# Editing a nanobody against a cyanobacterial HEAT repeat protein

The target is a HEAT repeat protein from Cyanophyceae.

Target sequence: MNEIEIRGHLQSDDPQRRMRGLTALRDYEPEVAVPLLTNLVGDPEVLVRSFVAMGLGRKRSQSGFEALVTMLGDGDANIRAEAASSLALYGEASVPYLRRLFREDVGWLSRHGIIASLMEMSYPDVLLELCKQGLSDRNLLVRETALDGLGSLANTIESDRALELLLPQVDSPQWQLRSRVAHALRHFSDERAEAALEQLRHDRDHRVVATLLDAAF

Starting nanobody, numbered sequentially rather than by an antibody scheme: QVQLQESGGGLVQPGGSLRLSCAASGGSYRSRSDSWVRQAPGEGREWVSSILTIGGFTFYADSVKGRFTIARDNVKNTLYLLMDSLKSDDTAVYYCAKSRFFAPDGEFDHWGQGTQVTVSS

Backbone model:
């Protein structure tokens, strides 16, 4: 699809045509793609705004960064999460916005996504901070993701601090969290981790024990 | 490095049903879209279906719309394709694929090994 056809699609009153125009921008340089994406930041259709946020993560520029920051305030939780995920691709500059959104967003979807994004980034101090907050999250998936994030810190400068946060979770009353802790502890080469894994091998819940047996094979 | 493994393929009669699964292992990879793509013998790859990992919006090729359902289990990190009302034209190797961006025309970052689906009378 050439640029003239794309502009025609993006001006259509049919949201399906607008989405096709947005996906076609993947073949264009940021100088062409980003202005066209940012024109649709306020689109009435949630799915169109999702494509805009995703596109601005693919086609990076300063104006795209600024547009994504605006989208962190979107009324729809899916758009806030998509914008945060795309903003994370910009690296260190995104970190202050991700920390703020993690603290302030009532929606669990963005908090889960921010930890998952940070696990793929090189900011172990930020990941540790947010995982620490996530351990007390009201949402079980966010708590589980925080344990995964702590496990990912095993071969970083934050390894010891991550382990200190993981070890108390060995005694969690929830088997789901004990199972995730078992998964995370396997990444550590530490006597405390080995002792905790030995305790979990004898856990009262068979699903926790099964986690350790699967990892052995 | 994330590794993808499909399962659930096999031989089925026309009108039958199958459920394909795609399990991810071997590392952390946060995709923005998870997809099924198929390739029949002697043909190019055909995009089948995608699901956005944020929001769960689903998309289908016209050839499968109304017959196939894509789903994702976020807890198990598993992608599914529920195939119903299967036809001989659905015979192909089915691949799961992950991307950081939605791209229905075939640019994906990670691919599975594929699972064979054969629909024969």
């Amino acid at each position: 699809m050439n640029e003239i056809e794309i502009r025609g699609h993006l001006q259509s009153d049919d949201p399906q045509r607008r989405m096709r125009g947005l996906t076609a921008l993947r073949d264009y340089e940021p100088e062409v793609a980003v202005p066209l994406l940012t024109n649709l930041v306020g689109d009435p259709e949630v799915l169109v705004r999702s494509f805009v946020a995703m596109g601005l993560g693919r086609k990076r520029s300063q104006s795209g960064f600024e547009a994504l920051v605006t989208m962190l305030g979107d009324g729809d939780a899916n758009i806030r999460a998509e914008a945060a995920s795309s903003l994370a691709l910009y690296g260190e500059a995104s970190v202050p916005y991700l920390r703020r959104l993690f603290r302030e967003d009532v929606g669990w979807l963005s908090r889960h996504g921010i930890i998952a994004s940070l696990m793929e980034m090189s900011y172990p101090d930020v990941l540790l901070e947010l995982c620490k907050q996530g351990l007390s999250d009201r949402n079980l998936l966010v708590r589980e993701t925080a344990l995964d994030g702590l496990g990912s810190l095993a071969n970083t400068i934050e390894s010891d601090r991550a382990l200190e946060l993981l070890l108390p979770q060995v005694d969690s009353p929830q088997w789901q969290l004990r199972s995730r802790v078992a998964h995370a502890l396997r990444h550590f080469s530490d006597e405390r981790a080995e002792a905790a894994l030995e305790q979990l091998r004898h856990d009262r819940d068979h699903r926790v024990v099964a986690t350790l047996l699967d990892a052995a094979f | 490095q994330v590794q993808l493994q499909e399962s659930g393929g096999g031989l089925v009669q026309p009108g039958g049903s199958l459920r394909l699964s795609c399990a991810a292992s071997g590392g952390s990879y946060r995709s923005r879209s998870d997809s099924w793509v198929r390739q029949a013998p002697g043909e190019g790859r055909e995009w089948v279906s995608s699901i956005l990992t944020i929001g769960g919006f689903t998309f289908y090729a016209d050839s499968v719309k109304g017959r196939f359902t894509i789903a994702r289990d976020n807890v198990k990190n598993t992608l599914y394709l529920l195939m119903d009302s299967l036809k001989s034209d659905d015979t192909a190797v089915y691949y799961c694929a992950k991307s950081r961006f939605f791209a229905p025309d075939g640019e994906f970052d990670h691919w599975g090994q594929g699972t064979q689906v054969t629909v024969s009378s």

All structures, and the effect of every edit, come from computational prediction rather than measurement.

## Candidate 1: S28Y

Binder Ser28, in CDR1, only grazes target Glu120. For S28Y, the model expects binding to rise, and this candidate becomes the reference, the best design so far.

Tyr28 lies against target Met119 and Glu120 and hydrogen-bonds to the backbone of Ala116. Binder Phe101 also picks up target Met54. The larger side chain probably helps by covering helix surface that serine cannot reach.

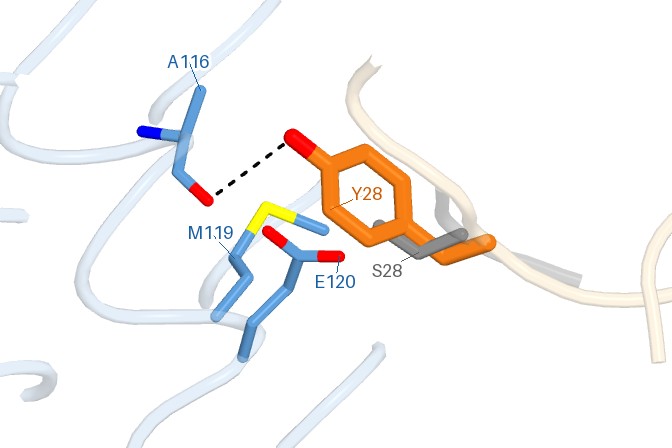
S28Y, with the old side chain in gray, the new one in orange, and target Ala116, Met119 and Glu120 in blue. Here and below, any dashes link polar atoms that lie close in one sampled model; the text goes by what most predictions agree on, which may be fewer bonds.

## Candidate 2: L52I

Binder Leu52, in CDR2, rests on target Met54. The L52I variant is predicted to bind far less tightly than the reference, so Leu52 stays.

The model cannot place this nanobody reliably, leaving no contacts to interpret. Isoleucine matches leucine in size but branches nearer the backbone, so shape may matter more here than hydrophobicity alone.

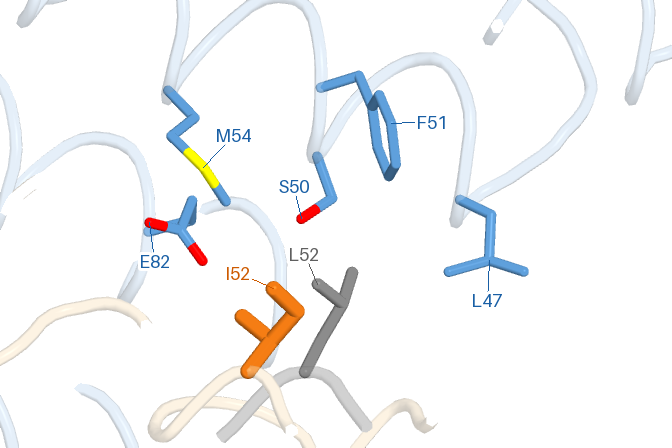
L52I with target Leu47, Ser50, Phe51, Met54 and Glu82.

## Candidate 3: R30H

Binder Arg30, in CDR1, hydrogen-bonds to target Ser85 and Ser117, touches Gly113 and Ala116, and makes a backbone hydrogen bond to Glu120. With R30H, the binder is expected to grip the target better, and the edit joins the reference.

His30 keeps the bonds to target Ser85 and Glu120 while nestling against Ala116, Ser117 and Glu120. Binder Tyr28 loses its hydrogen bond to target Ala116. A compact polar ring may fit these small helix residues better than a long, flexible arginine.

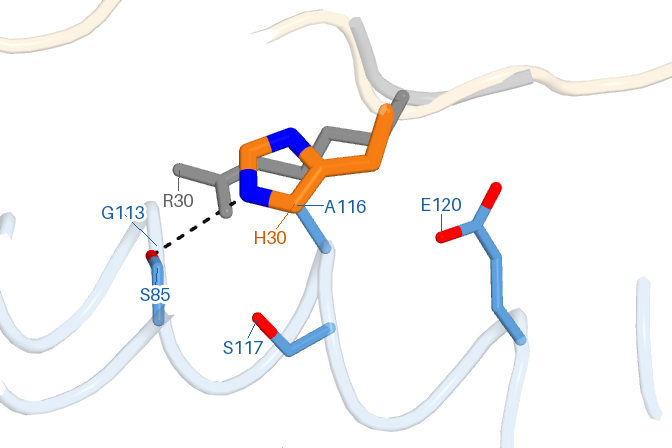
R30H with target Ser85, Gly113, Ala116, Ser117 and Glu120.

## Candidate 4: Y28F

Binder Tyr28 now sits against target Ala116, Met119 and Glu120, and Y28F removes only its hydroxyl. Predicted call: reduced binding. The reference keeps tyrosine.

The pose shifts. Phe28 retains target Met119 but otherwise meets Asp148, Gly151, Ser152, His183, Ala184 and His187. Binder His30 gains target His112 and Met119 but loses Ser117 and its backbone bond to Glu120. The more hydrophobic ring seems to draw CDR1 toward another patch at its neighbor's expense.

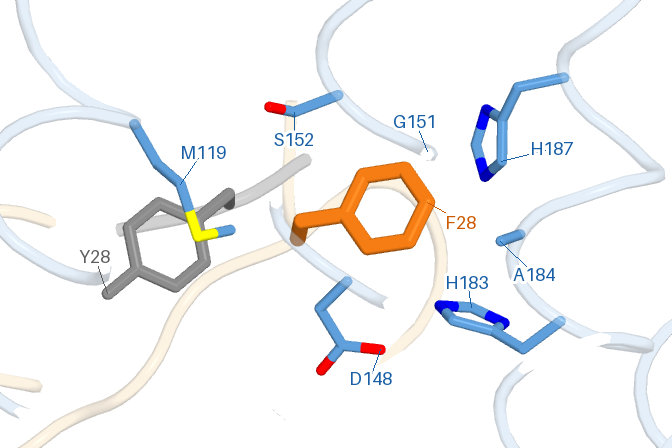
Y28F with target Met119, Asp148, Ser152, His183 and His187.

## Candidate 5: F102V

Binder Phe102, in CDR3, contacts target Phe51 and Met54. For F102V, the model expects binding to fall, and the edit is dropped.

Val102 reaches both residues, but probably covers this hydrophobic patch less fully than a ring. Elsewhere, binder Arg100 and Ala103 lose target Leu89 and Arg26, respectively, while binder Tyr28 trades target Glu120 for Asp148, Ser152 and His187.

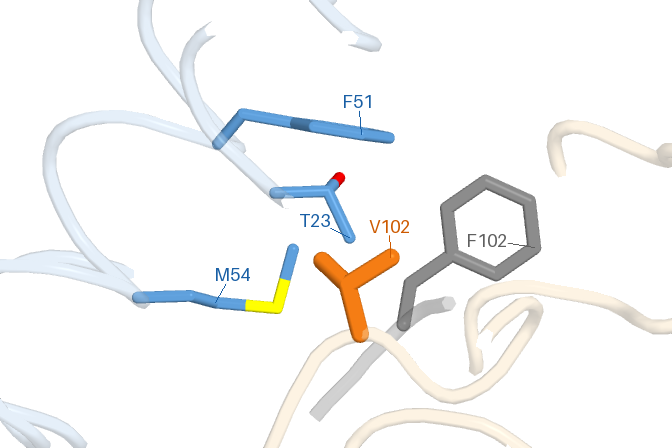
F102V with target Thr23, Phe51 and Met54.

## Candidate 6: R32Y

Binder Arg32, in CDR1, forms a salt bridge with target Glu82, hydrogen-bonds to that residue's backbone and to Ser86, and leans on Ser85. The R32Y variant is computed to bind much less tightly than the reference, which stands.

No trustworthy pose emerges. Tyrosine has neither arginine's positive charge nor its several hydrogen-bond donors, so it probably cannot satisfy this acidic, polar site.

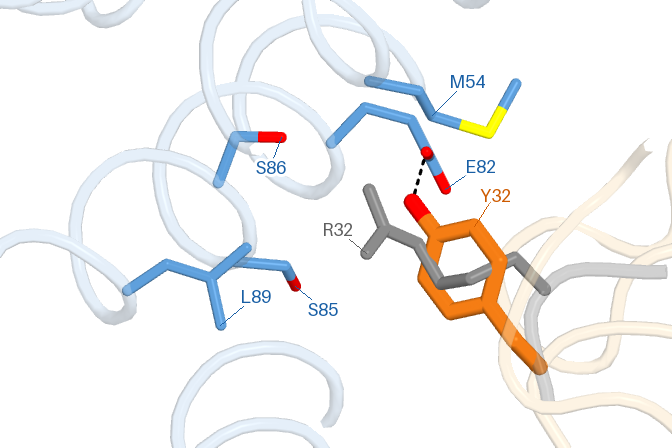
R32Y with target Met54, Glu82, Ser85, Ser86 and Leu89.

## Candidate 7: E107N

Binder Glu107, in CDR3, forms salt bridges with target Arg26 and Arg58 in the starting design, but has no consistent partner in the reference. With E107N, the modelled grip is about the same, and the reference is unchanged.

Asn107 just brushes target Arg26, which also gains a contact with binder Asp105. The negative charge at position 107 appears dispensable in this background.

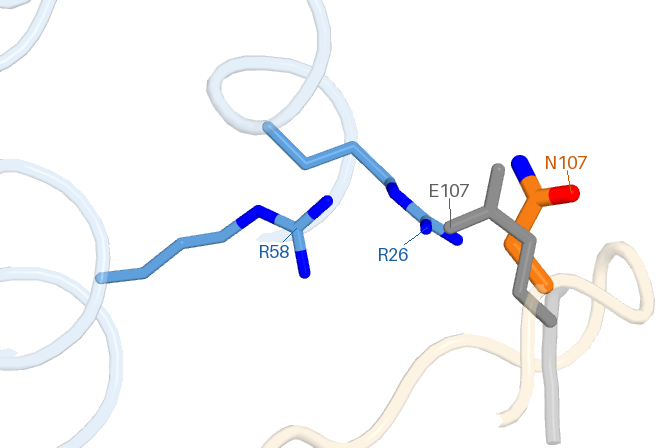
E107N with target Arg26 and Arg58.

## Candidate 8: H30G

Binder His30 hydrogen-bonds to target Ser85, contacts Ala116, Ser117 and Glu120, and bonds to Glu120 through its backbone. H30G removes the side chain. Predicted call: sharply reduced binding, so His30 stays.

Gly30 only skims target Glu120. Binder Tyr29 picks up target Met119 and Glu120, but binder Tyr28 loses the former and binder Arg100 its salt bridge to the latter. Lost packing and a more flexible loop could both contribute.

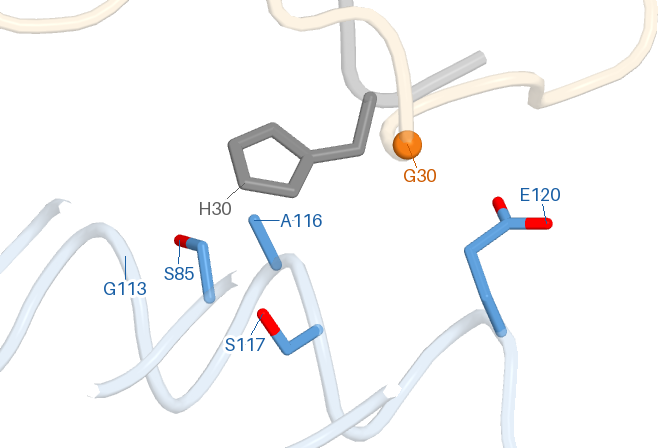
H30G with target Ser85, Gly113, Ala116, Ser117 and Glu120.

## Candidate 9: F101T

Binder Phe101, in CDR3, lies across target Gly57, Arg58 and Leu89. For F101T, the model expects binding to fall steeply, and phenylalanine is retained.

The predicted placement is too uncertain to read. A glycine in a helix leaves room for a flat ring to approach closely, and small, polar threonine probably leaves that space unfilled.

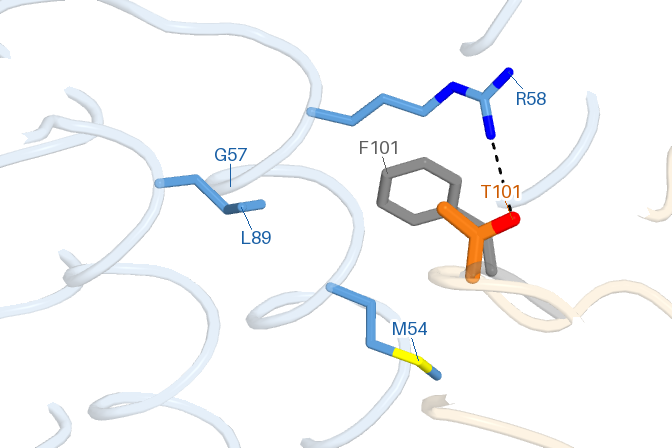
F101T with target Met54, Gly57, Arg58 and Leu89.

## Candidate 10: F57W

Binder Phe57, in CDR2, touches target Leu47 and Asn78. The F57W variant is predicted to bind more tightly than the reference and replaces it, carrying S28Y and R30H along.

Trp57 keeps both contacts and extends to target Val46. The broader ring plausibly buries more hydrophobic surface without disturbing the rest of the interface.

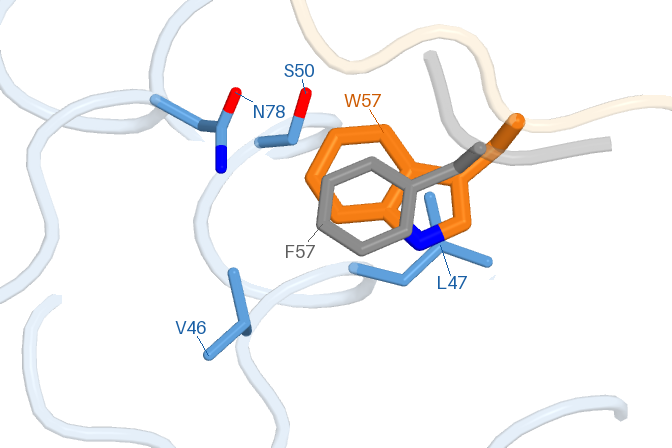
F57W with target Val46, Leu47, Ser50 and Asn78.

## Candidate 11: Y29K

Binder Tyr29, in CDR1, makes only glancing contact with target Glu120. With Y29K, the binder is expected to grip the target far worse, so Tyr29 remains.

Lys29 also just grazes target Glu120, forming no salt bridge. Binder Tyr28, His30 and Arg100 lose target Ala116, Ser117 and Leu89, respectively. Position 29's own contacts do not explain the drop; tyrosine may support the loop's shape.

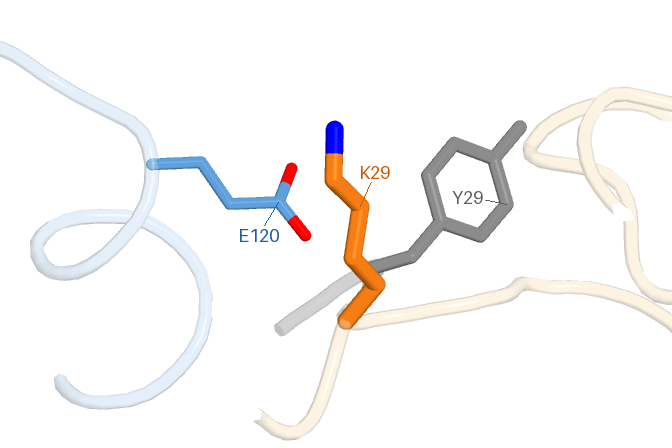
Y29K with target Glu120.

## Candidate 12: H30V

Binder His30 currently fits against target Ala116 and Ser117, with a hydrogen bond to Ser85 and a backbone bond to Glu120. Predicted call for H30V: reduced binding. The reference stands.

Val30 touches target Ala116 and Glu120 and keeps the backbone bond, but loses Ser85 and Ser117. Binder Tyr28 exchanges target Ala116 and Glu120 for Ser152 and His187. Valine seems to supply some packing that glycine lacks, but its side chain cannot hydrogen-bond.

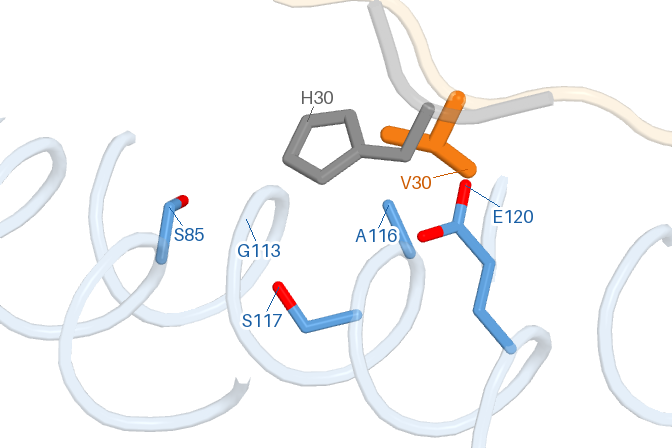
H30V with target Ser85, Gly113, Ala116, Ser117 and Glu120.

## Candidate 13: W57I

Binder Trp57 spans target Val46, Leu47 and Asn78. For W57I, the model expects a large fall in binding, and the edit is set aside.

Ile57 reaches only target Leu47. A short, branched side chain is apparently a poor substitute for an aromatic face, even though it is hydrophobic.

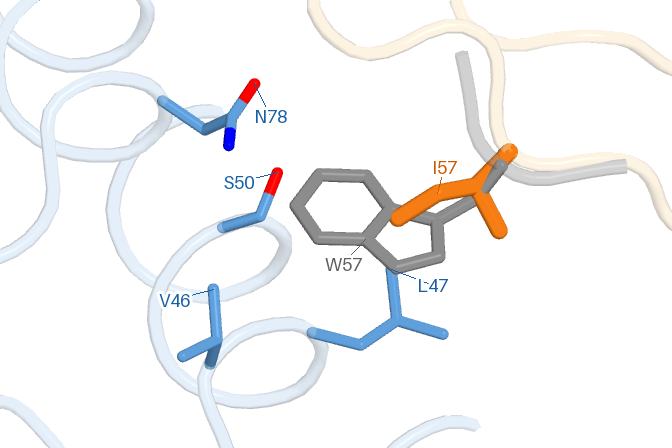
W57I with target Val46, Leu47, Ser50 and Asn78.

## Candidate 14: W57Y

W57Y puts a smaller aromatic ring where binder Trp57 meets target Val46, Leu47 and Asn78. This variant is predicted to bind about as tightly as the reference, which keeps tryptophan.

Like isoleucine, Tyr57 contacts only target Leu47, so the contacts do not explain the difference, and reaching Val46 cannot be essential. Tryptophan and tyrosine both combine a ring with a polar group, which may be their advantage over phenylalanine and isoleucine.

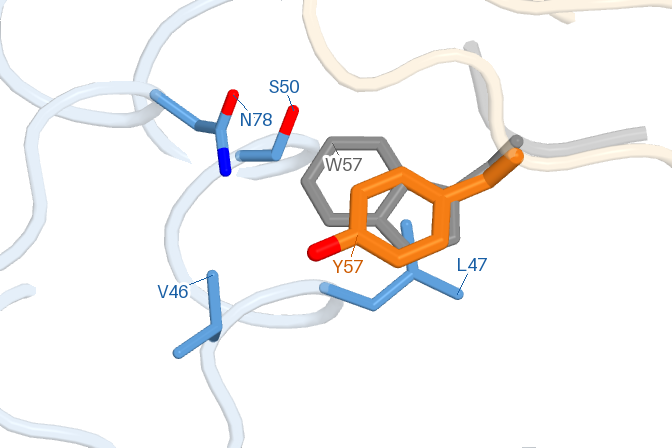
W57Y with target Val46, Leu47, Ser50 and Asn78.

## Candidate 15: I54V

Binder Ile54, in CDR2, presses against target Asn78, Ala81 and Glu82. With I54V, the modelled grip weakens, and isoleucine stays.

Val54 holds only target Asn78. One carbon shorter, it probably cannot reach the next turn of that helix.

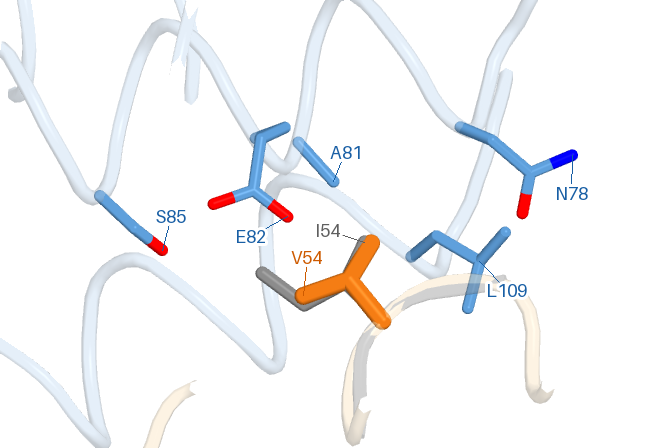
I54V with target Asn78, Ala81, Glu82, Ser85 and Leu109.

## Candidate 16: F102H

Binder Phe102 covers target Phe51 and Met54, and F102H substitutes a smaller, polar ring. Predicted call: reduced binding. The edit is not carried forward.

His102 keeps both contacts, adds target Ser50 and hydrogen-bonds to Glu82. However, binder Leu52 loses target Met54, binder Tyr28 loses target Glu120, and the binder's framework Val75 loses its backbone bond to target Arg180. Together with the valine result, this suggests that the site favors a large nonpolar ring over an extra hydrogen bond.

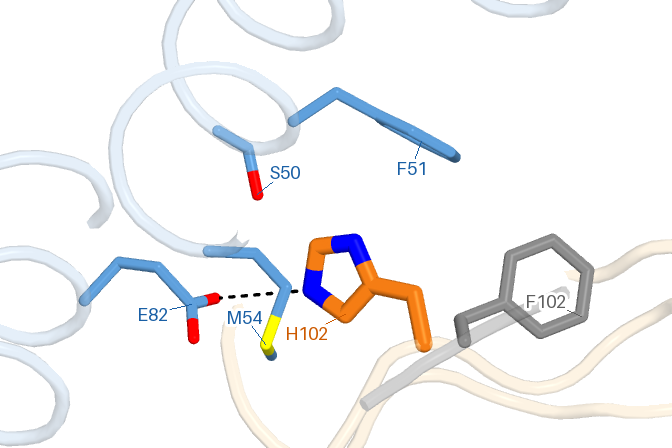
F102H with target Ser50, Phe51, Met54 and Glu82.

## Candidate 17: Y28F

Binder Tyr28 still contacts target Ala116, Met119 and Glu120, now in a reference containing F57W. For Y28F in this background, the model expects binding to fall sharply. Tyr28 stays.

The pose shifts again, bringing Phe28 to the same patch around target Asp148 and His183. Binder Gly27 and His30 gain hydrogen bonds there, but His30 gives up target Ser85, Ser117 and Glu120. The repeated shift suggests that tyrosine's hydroxyl helps keep CDR1 in place, even without a steady hydrogen-bond partner.

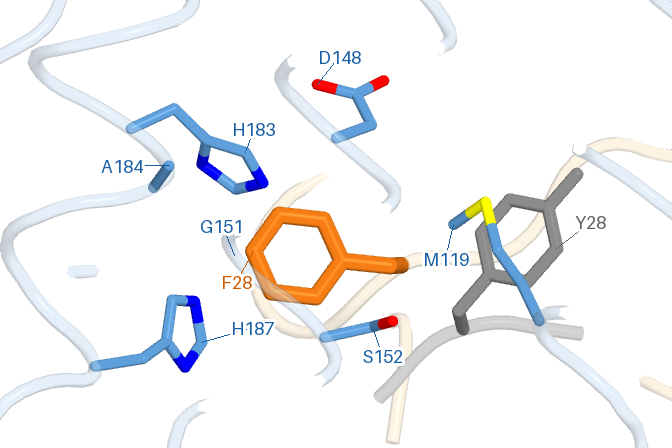
Y28F with target Met119, Asp148, Ser152, His183 and His187.

## Candidate 18: R32L

Binder Arg32 keeps its salt bridge with target Glu82 and lies along Met54 and Ser85. The R32L variant is predicted to bind far less tightly than the reference, so arginine is kept.

As with tyrosine, the model settles on no dependable pose. Both uncharged replacements fare badly, pointing to the salt bridge as a likely anchor, though arginine's reach may also matter.

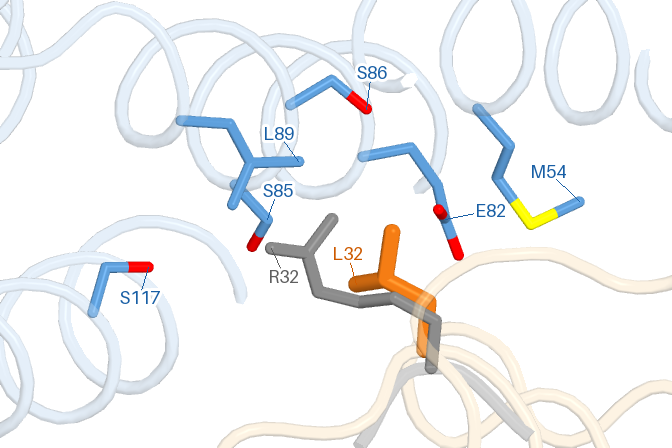
R32L with target Met54, Glu82, Ser85, Ser86, Leu89 and Ser117.

## The final design

The best design overall is candidate 10, carrying S28Y, R30H and F57W. Its predicted binding is far better than the starting nanobody's, with moderate confidence in the modelled interface.

Final sequence: QVQLQESGGGLVQPGGSLRLSCAASGGYYHSRSDSWVRQAPGEGREWVSSILTIGGWTFYADSVKGRFTIARDNVKNTLYLLMDSLKSDDTAVYYCAKSRFFAPDGEFDHWGQGTQVTVSS

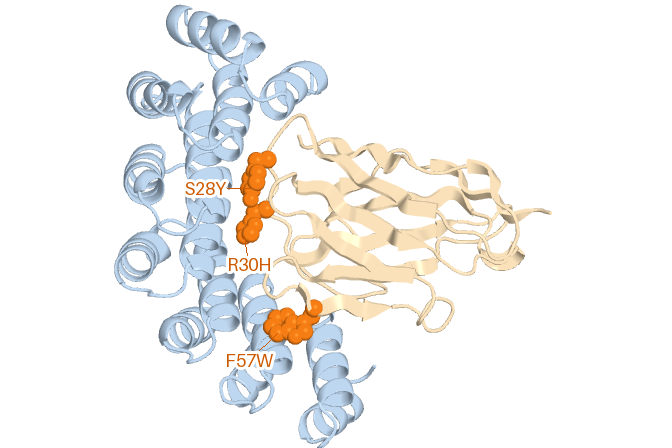
The whole final complex, with the target in pale blue, the binder in pale orange, and side chains that differ from the start as orange spheres.

## What this target wants from a binder

The predictions favor polar anchors in CDR1: binder Arg32 paired with target Glu82, and a compact hydrogen-bonding histidine at position 30 beside target Ser85. Binder position 28 favors tyrosine against target Ala116, Met119 and Glu120. Binder Tyr29 appears worth keeping despite its scant contact.

Across CDR2 and CDR3, they favor closely fitted hydrophobic side chains: binder Leu52 on target Met54, binder Ile54 along the helix at target Asn78, and tryptophan or tyrosine at position 57 over target Leu47. Phenylalanines at binder positions 101 and 102 cover the surface around target Phe51, Met54, Gly57 and Leu89. Binder position 107 tolerates losing its charge.

In the binder, the predictions argue against uncharged residues at 32, glycine or valine at 30, phenylalanine at 28, lysine at 29, isoleucine at 52 or 57, and smaller or more polar side chains at 54, 101 and 102. They generally favor new contacts only when the surrounding interface stays largely intact.